Sequence variants of a minibinder against a bacterial enoyl-CoA hydratase/isomerase family protein

The target is a bacterial protein of the enoyl-CoA hydratase/isomerase family. Its binding site is formed largely by loops, with contributions from helices and strands, and mixes hydrophobic patches, charged side chains and exposed backbone. All structures and outcomes described here are computational predictions that have not been tested experimentally.

Target sequence: MNDYKLIKVEQSEGRTDIILNSPPLNILTIAMMGEISDAANQAAADGALRALVFRSEGKHFSAGADVAEHTNEMVNEMIIAFGDMFKVISEVPAVTIAAVDGSALGGGCELATFCDIVVASDRAKLGQPEIQLGVFPPVAVIIFPRLIGRNRAMELLLSGAVIGAEEAERIGLINHIFPADEFIEKVDEFVANFTKLSASSLALTKKMIDRGLYVPVREGLRMADETYLNELMITDDANEGLASFLEKRKPLWKNR

Starting binder sequence: QEATEEALADLLYEHFPGNEELVDQVLNGEITPTEFLEKVKANGADVEPLAISLRALLLAKEQ

The two are predicted to dock like this:
Amino acid sequence: MNDYKLIKVEQSEGRTDIILNSPPLNILTIAMMGEISDAANQAAADGALRALVFRSEGKHFSAGADVAEHTNEMVNEMIIAFGDMFKVISEVPAVTIAAVDGSALGGGCELATFCDIVVASDRAKLGQPEIQLGVFPPVAVIIFPRLIGRNRAMELLLSGAVIGAEEAERIGLINHIFPADEFIEKVDEFVANFTKLSASSLALTKKMIDRGLYVPVREGLRMADETYLNELMITDDANEGLASFLEKRKPLWKNR
Amino acid sequence: QEATEEALADLLYEHFPGNEELVDQVLNGEITPTEFLEKVKANGADVEPLAISLRALLLAKEQ
Repeated sequence: MNDYKLIKVEQSEGRTDIILNSPPLNILTIAMMGEISDAANQAAADGALRALVFRSEGKHFSAGADVAEHTNEMVNEMIIAFGDMFKVISEVPAVTIAAVDGSALGGGCELATFCDIVVASDRAKLGQPEIQLGVFPPVAVIIFPRLIGRNRAMELLLSGAVIGAEEAERIGLINHIFPADEFIEKVDEFVANFTKLSASSLALTKKMIDRGLYVPVREGLRMADETYLNELMITDDANEGLASFLEKRKPLWKNR
Repeated sequence: QEATEEALADLLYEHFPGNEELVDQVLNGEITPTEFLEKVKANGADVEPLAISLRALLLAKEQ
């Protein structure tokens, strides 16, 4: 049962789309974040999931969190819901992809850039203008320095500047730009690169990238070898990949 | 700066349909963001559902 009020969920072969559906601004309210968390949890339970795609109805991705939920009365609940949503997304054993059309600002930018991959239309705008209200973006202050380096993160987060898609791509905040008039088609072509692959192999590769990101290189190599031999090579799909190659046929993924 | 102004304009036109002249006025500095919100509310626009980022961009117009 996926009778959501603020999002839509669409499923296809190895792909789930979580579609923000409160236009025009797609404000990330506590209620919407709860729906996203629930939908992401359900998608994560599908062992055949290869891609979880975040996109939006309307002209914009999301203008971010609700002003009213930043009151002293609501801010604790809002921060907990926000953090829980990112925890759930971080645990998805599939490729998370944000497809940003229009503006992704504040919490919307945080949702987008927290995904494993960000693709954007050429009309996209991204930024964290919260400093203008005397607050800071609790996720972006952690992830932007890691994504684009300390100096660029300081400039964006301390100035509150909004940047266009070309600048976002140039500095490494997003992966690819697609033409706005072909956006959905290009996103589908891009996502297909992942849905044709083994879900278990994608999940283990992502897991190892995340595990190794901030450890010393020699320790990371040891962890990668252990994961390769003890987790990857015992999957059906790692063995199917080799067998299909040697037999000159297309692999038949079991996602396990 | 230019992307910041474009994002604000795009969001204001989208969020306040039918108030394009007032949106032009606040973008051009002819009225303050406070005056803008009062005038669109007087025109029947719902000004209560505001995103943090939109309010931040509006405040930046005042200084």

The 63-residue binder initially sets helix 1 against target Leu25, Lys59, His60, Lys125, Val162 and Ile163. Helix 4 and the preceding loop hydrogen-bond to the backbone of target Ala63, Ala65 and Val67, and the helix continues across target Pro129, Gln132 and Leu133. Each variant is made from, and compared with, the best design so far, called the template.

Variant 1. Ala3 to Gln, His15 to Val and Leu57 to Phe in the binder are predicted to weaken binding. In the template, Ala3 lies against target Lys125 and Ile163, His15 against target Leu25, and Leu57 against target Pro129. The variant cannot be placed reliably on the target, so the loss cannot be traced to any one of these contacts.

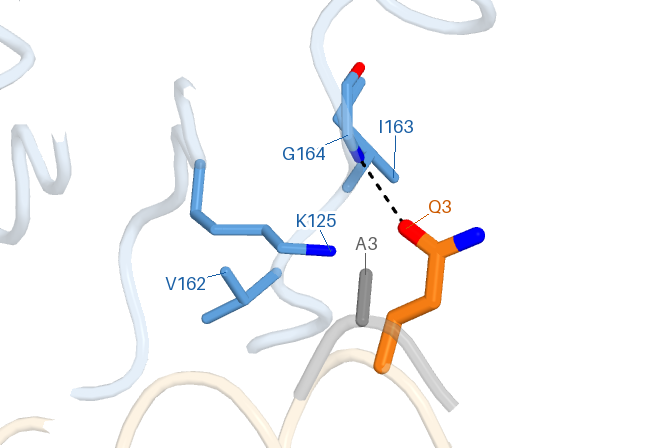
Binder Ala3 to Gln near target Lys125 and Ile163, with the old side chain in gray, the new one in orange and target residues in blue. The close-ups each come from a single predicted structure, whose polar contacts are dashed; the text follows the consensus of the predictions, so the two can differ.

Variant 2. The variant with Leu11 to Ala, Leu50 to Val and Ser53 to Ala shows far poorer predicted binding. Template Leu11 covers target Leu25 and His60, Leu50 pairs its backbone with target Val67, and Ser53 hydrogen-bonds to the backbone of target Ala63. No dependable complex emerges. Losing hydrophobic bulk at position 11 or the hydroxyl at 53 could contribute.

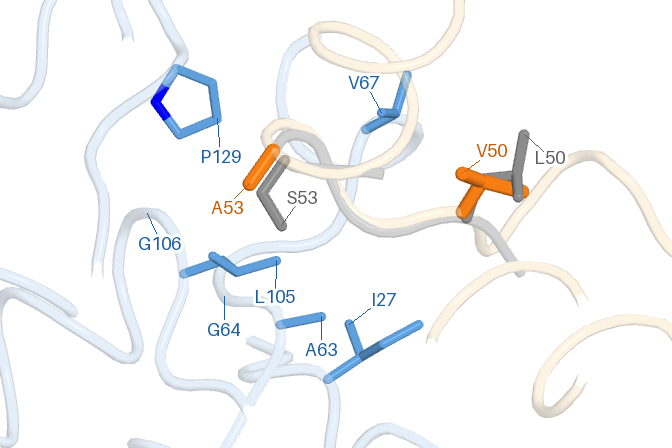
Binder Ser53 to Ala and Leu50 to Val, with target Ala63, Val67, Leu105 and Pro129.

Variant 3. Judged against the template, Leu11 to Phe, Ala56 to Phe and Leu57 to Val confer greatly diminished binding in the prediction. Besides Leu11, the mutations affect the face of helix 4 that meets target Pro129, Gln132 and Leu133. The added rings may crowd the interface, but the modelled placement is too uncertain to show this.

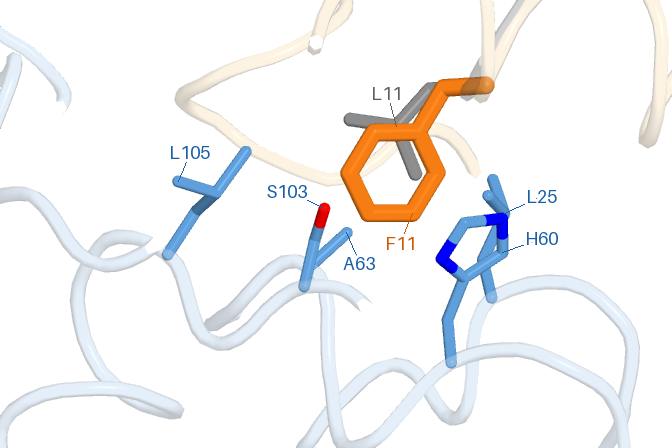
Binder Leu11 to Phe, with target Leu25, His60 and Ala63.

Variant 4. Binder Leu50 is changed to Phe, and predicted binding is essentially unchanged. Both residues form the same backbone-to-backbone hydrogen bond with target Val67. This contact does not use the side chain, which probably explains the tolerance. The template is retained.

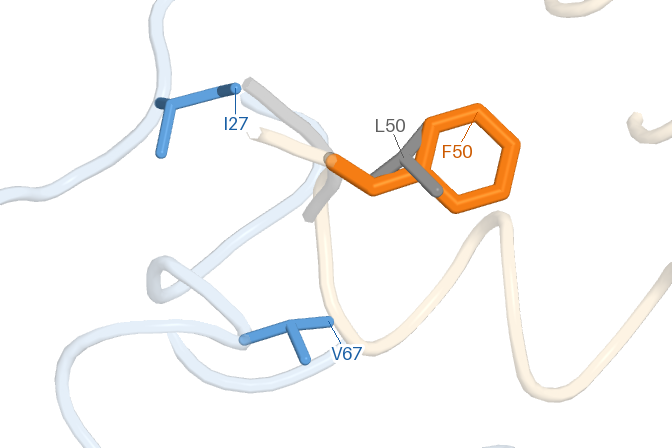
Binder Leu50 to Phe, with target Ile27 and Val67.

Variant 5. Thr4 to Arg, Glu14 to Asp and Ile52 to His in the binder leave computed binding about as it is. Arg4 still touches target Val162 but lacks the threonine's hydrogen bond to its backbone. Asp14 keeps the salt bridge to target Lys59 and adds a hydrogen bond to target His60. His52 preserves the isoleucine's contacts with target Ala65, Val67, His70 and Leu133, and also hydrogen-bonds to that His70. Gains and losses may cancel, and the mutations are not kept.

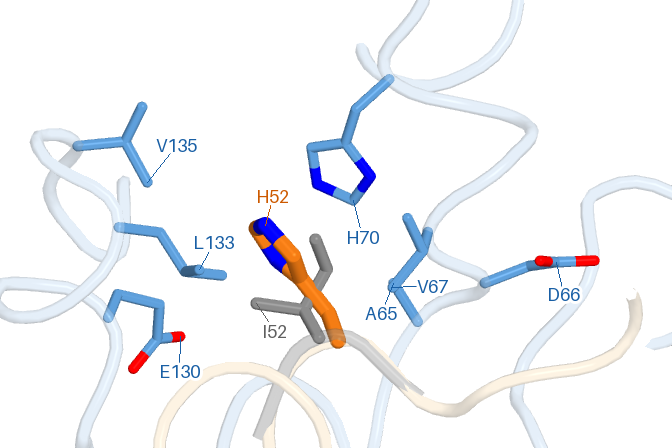
Binder Ile52 to His, with target Ala65, Val67, His70 and Leu133.

Variant 6. The Asp10 to Asn and Ser53 to Met variant shows much poorer modelled binding. Template Asp10 only grazes target His60, whereas Ser53 bonds to target Ala63 and sits against target Leu105 and Pro129. Methionine is long and has no hydroxyl, making it the likelier cause, although it is not tested alone and the variant has no well-defined binding mode.

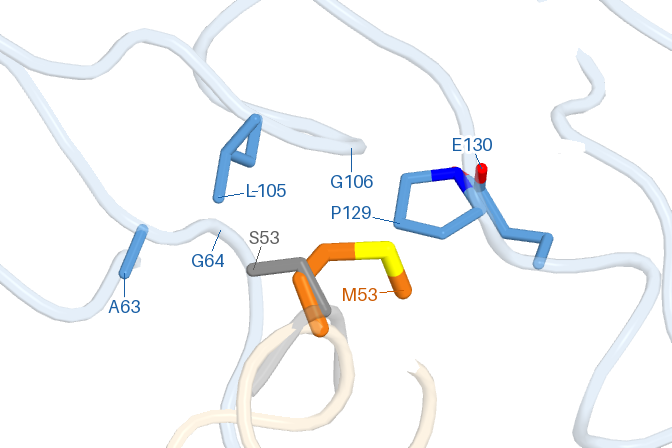
Binder Ser53 to Met, with target Ala63, Leu105 and Pro129.

Variant 7. Relative to the template, Glu14 to Gly and Arg55 to Tyr confer no clear change in predicted binding. Gly14 gives up the salt bridge to target Lys59 and the contact with target His60, while Tyr55 keeps target Leu133 but loses target Val67. Binder Pro49 and Ile52 gain packing against target Ile27 and Ala65, respectively. Either these gains compensate or the salt bridge contributes little. The template stands.

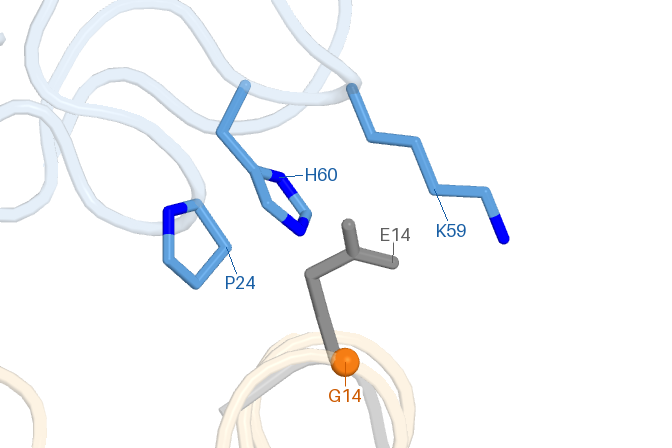
Binder Glu14 to Gly, with target Pro24, Lys59 and His60.

Variant 8. Two mutations are made to the binder, Ser53 to Asn and Ala56 to Leu, and the predicted outcome is a large decline in binding. Both original residues are small and rest against target Pro129. Enlarging them may stop helix 4 from seating closely, though no trustworthy complex is available to confirm it.

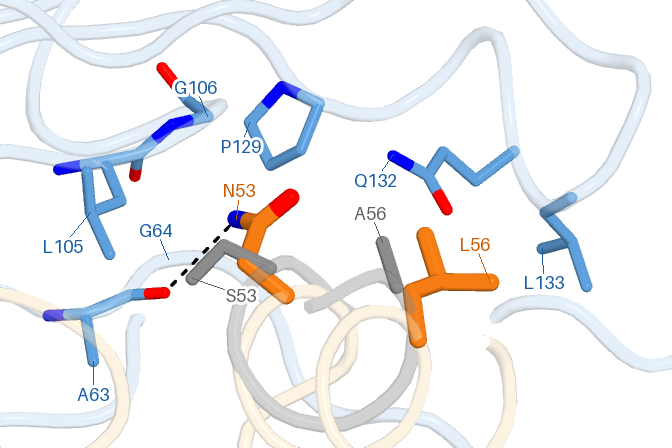
Binder Ser53 to Asn and Ala56 to Leu, with target Ala63, Pro129, Gln132 and Leu133.

Variant 9. Leu11 to His in the binder is expected to weaken binding. The leucine lies against target Leu25 and His60, and with histidine the binder no longer docks convincingly. This single mutation suggests that the patch suits an aliphatic side chain better than a polar ring, consistent with variants 2 and 3, which also replace the leucine.

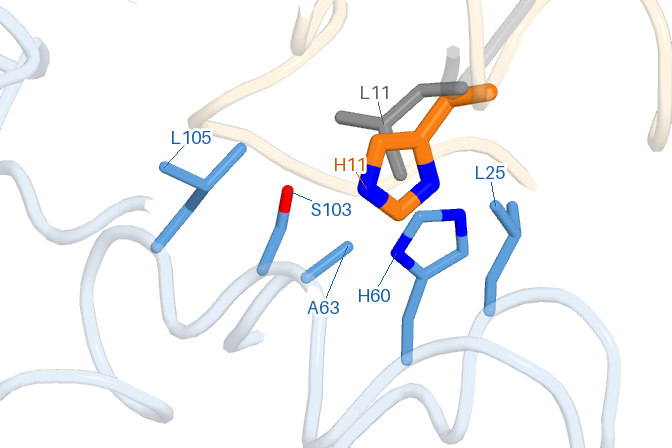
Binder Leu11 to His, with target Leu25, His60 and Ala63.

Variant 10. The Glu14 to Asp and His15 to Glu variant shows better predicted binding. The shorter Asp14 retains the salt bridge to target Lys59 and gains a hydrogen bond to target His60. Glu15 touches target Leu25 as the histidine does, and binder Ile52 adds packing against target Ala65. The new bond may help, but it also appears in variant 5 without net benefit, so neither mutation can be credited alone. Both enter the template.

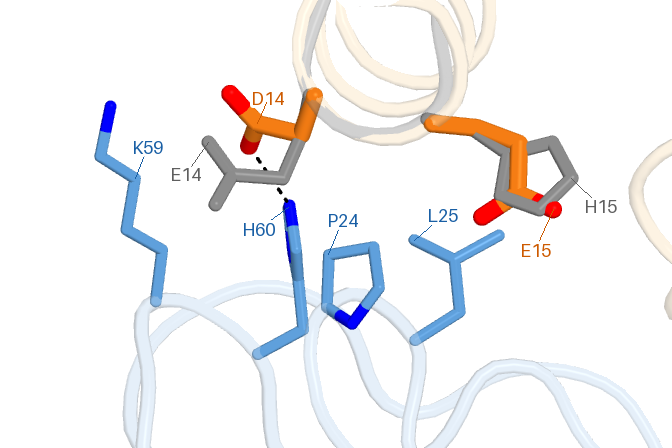
Binder Glu14 to Asp and His15 to Glu, with target Leu25, Lys59 and His60.

Variant 11. Judged against the new template, Ala3 to Thr, Thr4 to Ser and Ala51 to Ser confer no appreciable change in computed binding. Thr3 additionally reaches target Val162, Ser4 preserves the hydrogen bond to that residue's backbone, and Ser51 adds one to the backbone of target Ala63. The salt bridge with target Lys125 passes from binder Glu6 to Asp10, while binder Ile52 and Arg55 lose some packing. The contacts appear to be redistributed without net gain, and the mutations are dropped.

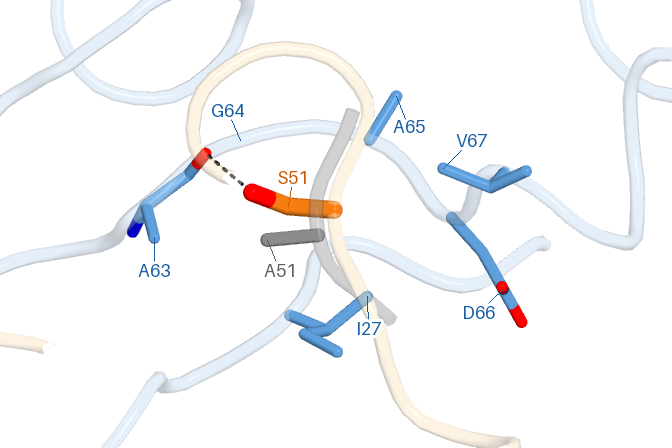
Binder Ala51 to Ser, with target Ile27, Ala63 and Gly64.

Variant 12. Binder Ala56 is changed to Glu, and predicted binding declines. The glutamate retains contact with target Pro129, Gln132 and Leu133 but brings its negative charge close to target Glu130. Binder Ser53 also loses contact with target Pro129. Repulsion between the carboxylates, perhaps with some crowding, is a plausible explanation, and Ala56 stays.

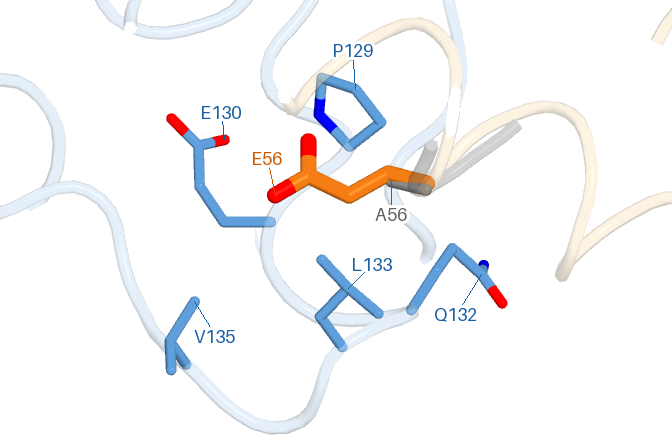
Binder Ala56 to Glu, with target Pro129, Glu130, Gln132 and Leu133.

Variant 13. Glu15 to Asp, Ser53 to Gly and Leu59 to Ala in the binder are predicted to strengthen binding. Gly53 gives up the serine's packing against target Leu105 and Pro129 and bonds to target Ala63 backbone to backbone. Ala59 rests on target Gln132, which the template's leucine only brushes, and Asp15 stays on target Leu25. Binder Leu11 now reaches target Ala63, and binder Leu54 reaches target Leu25. Together, the smaller residues may allow a closer approach. All three are carried forward.

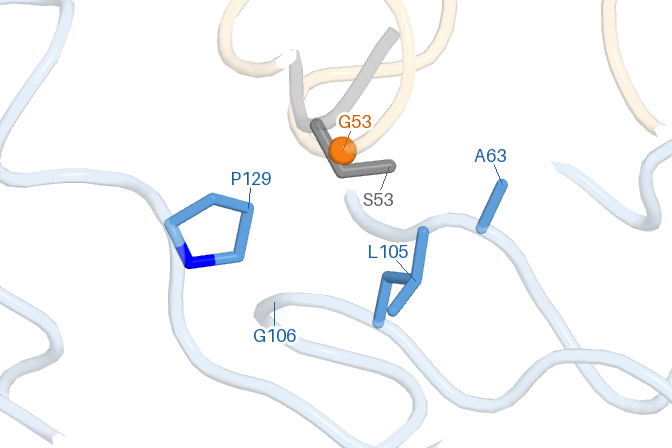
Binder Ser53 to Gly, with target Ala63, Leu105 and Pro129.

Variant 14. The Pro49 to His variant shows better modelled binding. The proline, in the loop before helix 4, makes only marginal contact with target Ile27 and Asp66. The histidine hydrogen-bonds to target Asp66 and lies against both it and target Ala68, while binder Ile52 gains contact with target Gly64. Supplying a donor to the carboxylate probably helps, as may relaxing proline's constraint on the loop. His49 joins the template.

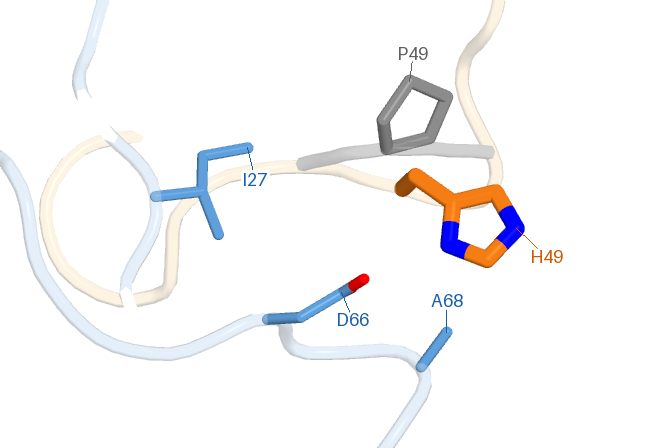
Binder Pro49 to His, with target Ile27, Asp66 and Ala68.

Variant 15. Compared with this template, Ala3 to Val, Ala51 to Pro and Arg55 to Tyr confer no evident change in predicted binding. Val3 adds contact with target Val162, Pro51 adds target Leu25 and Gly64, and Tyr55 matches the arginine's packing against target Val67 and Leu133. Binder Asp10 again replaces Glu6 as the partner of target Lys125. The broader contact brings no apparent advantage, and the template is kept.

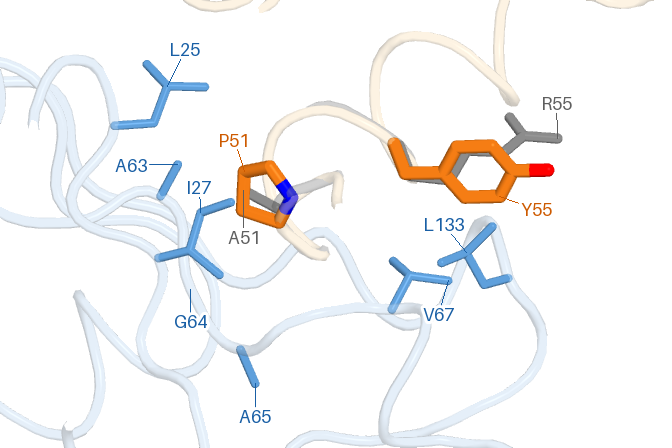
Binder Ala51 to Pro and Arg55 to Tyr, with target Leu25, Ile27, Val67 and Leu133.

Variant 16. The binder receives Thr4 to Val, Ala7 to Tyr and Leu50 to Phe, and the computed outcome is a steep decline in binding. No reliable complex is obtained. Valine lacks the hydroxyl with which Thr4 can bond to target Val162, and tyrosine may not fit where Ala7 meets target Lys125. Because Phe50 is tolerated alone on an earlier template, the helix 1 mutations are the likelier causes.

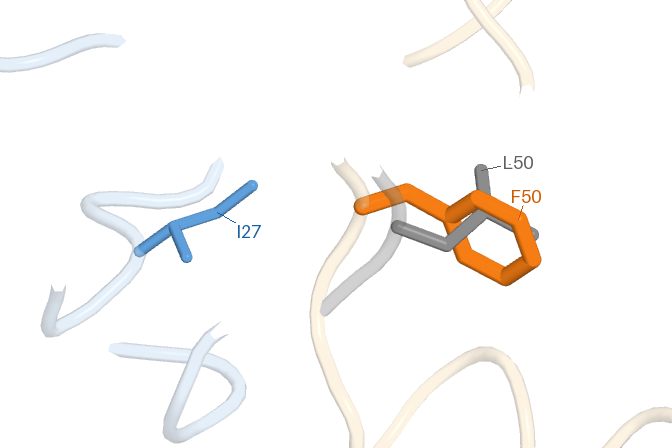
Binder Leu50 to Phe, with target Ile27.

Variant 17. Ala56 to Thr, Leu57 to Phe and Ala60 to Ser in the binder are predicted to weaken binding greatly. Positions 56 and 57 both lose target Pro129. Thr56 touches target Gln132 and Leu133, while Phe57 and Ser60 make no persistent contact. In helix 1, Leu11 gains target Ser103 and Leu105, but Ala3 and Glu6 lose their packing against target Lys125. Added bulk on helix 4 may therefore shift the whole binder.

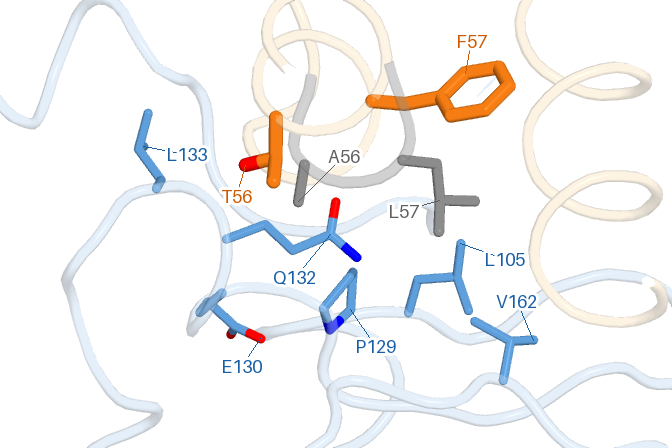
Binder Ala56 to Thr and Leu57 to Phe, with target Pro129, Gln132 and Leu133.

Variant 18. The Ala3 to Glu variant shows essentially unchanged predicted binding. Glu3 keeps the alanine's contacts with target Lys125 and Ile163, adds target Gly164 and forms a salt bridge with the lysine. That lysine already pairs with binder Glu6, so a second acidic partner may add little. The mutation is not kept.

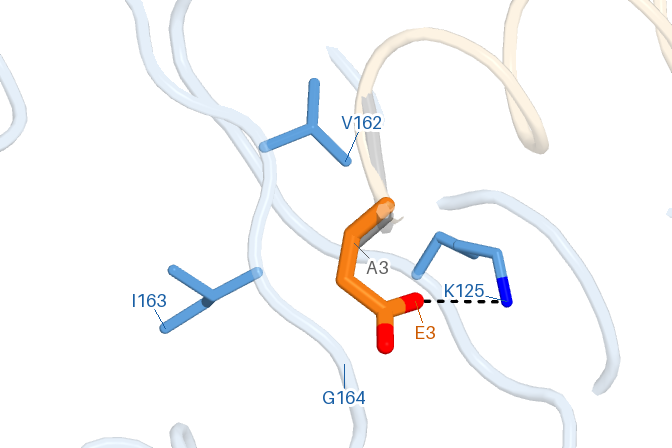
Binder Ala3 to Glu, with target Lys125, Ile163 and Gly164.

The best design overall is variant 14, which is predicted to bind far better than the starting binder. It differs from the start by Glu14 to Asp, His15 to Asp, Pro49 to His, Ser53 to Gly and Leu59 to Ala.

Final binder sequence: QEATEEALADLLYDDFPGNEELVDQVLNGEITPTEFLEKVKANGADVEHLAIGLRALLAAKEQ

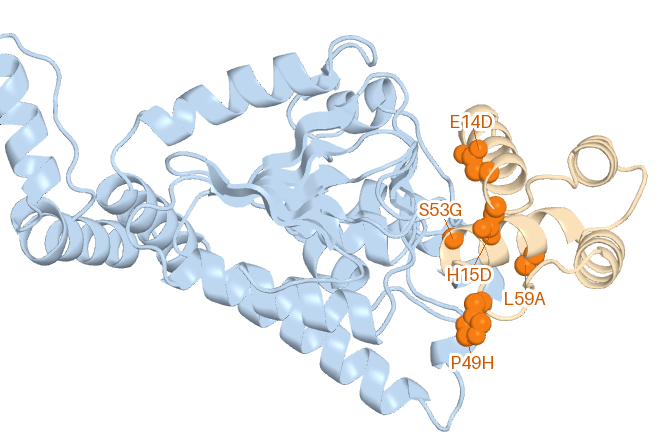
The whole final complex, with the target in pale blue, the binder in pale orange and the side chains that differ from the start as orange spheres.

The predictions favor a binder whose backbone closely follows the target's, with hydrogen bonds from binder positions 50, 52 and 53 to target Val67, Ala65 and Ala63. Histidine at 49 extends this stretch to target Asp66 and is the only improvement isolated to one mutation. Position 52 suits a side chain, such as isoleucine, that spans target Val67, His70 and Leu133. Along helix 4, the favored combination is glycine at 53, alanine at 56, 59 and 60, and leucine at 57 against target Pro129.

On helix 1, the predictions favor leucine at 11 against target Leu25 and His60. The best design also has a hydroxyl at 4 for target Val162, alanine at 7, and acidic residues at 6 and 14 for target Lys125 and Lys59, although none of these is shown to be essential. Binder positions 3, 50, 51 and 55 tolerate substitution without evident gain. The clearest things to avoid are histidine at 11 and a negative charge at 56, beside target Glu130. Added bulk at binder positions 7, 53, 56 and 57, and alanine at 53, also appear unfavorable, though that evidence comes mostly from combined mutations.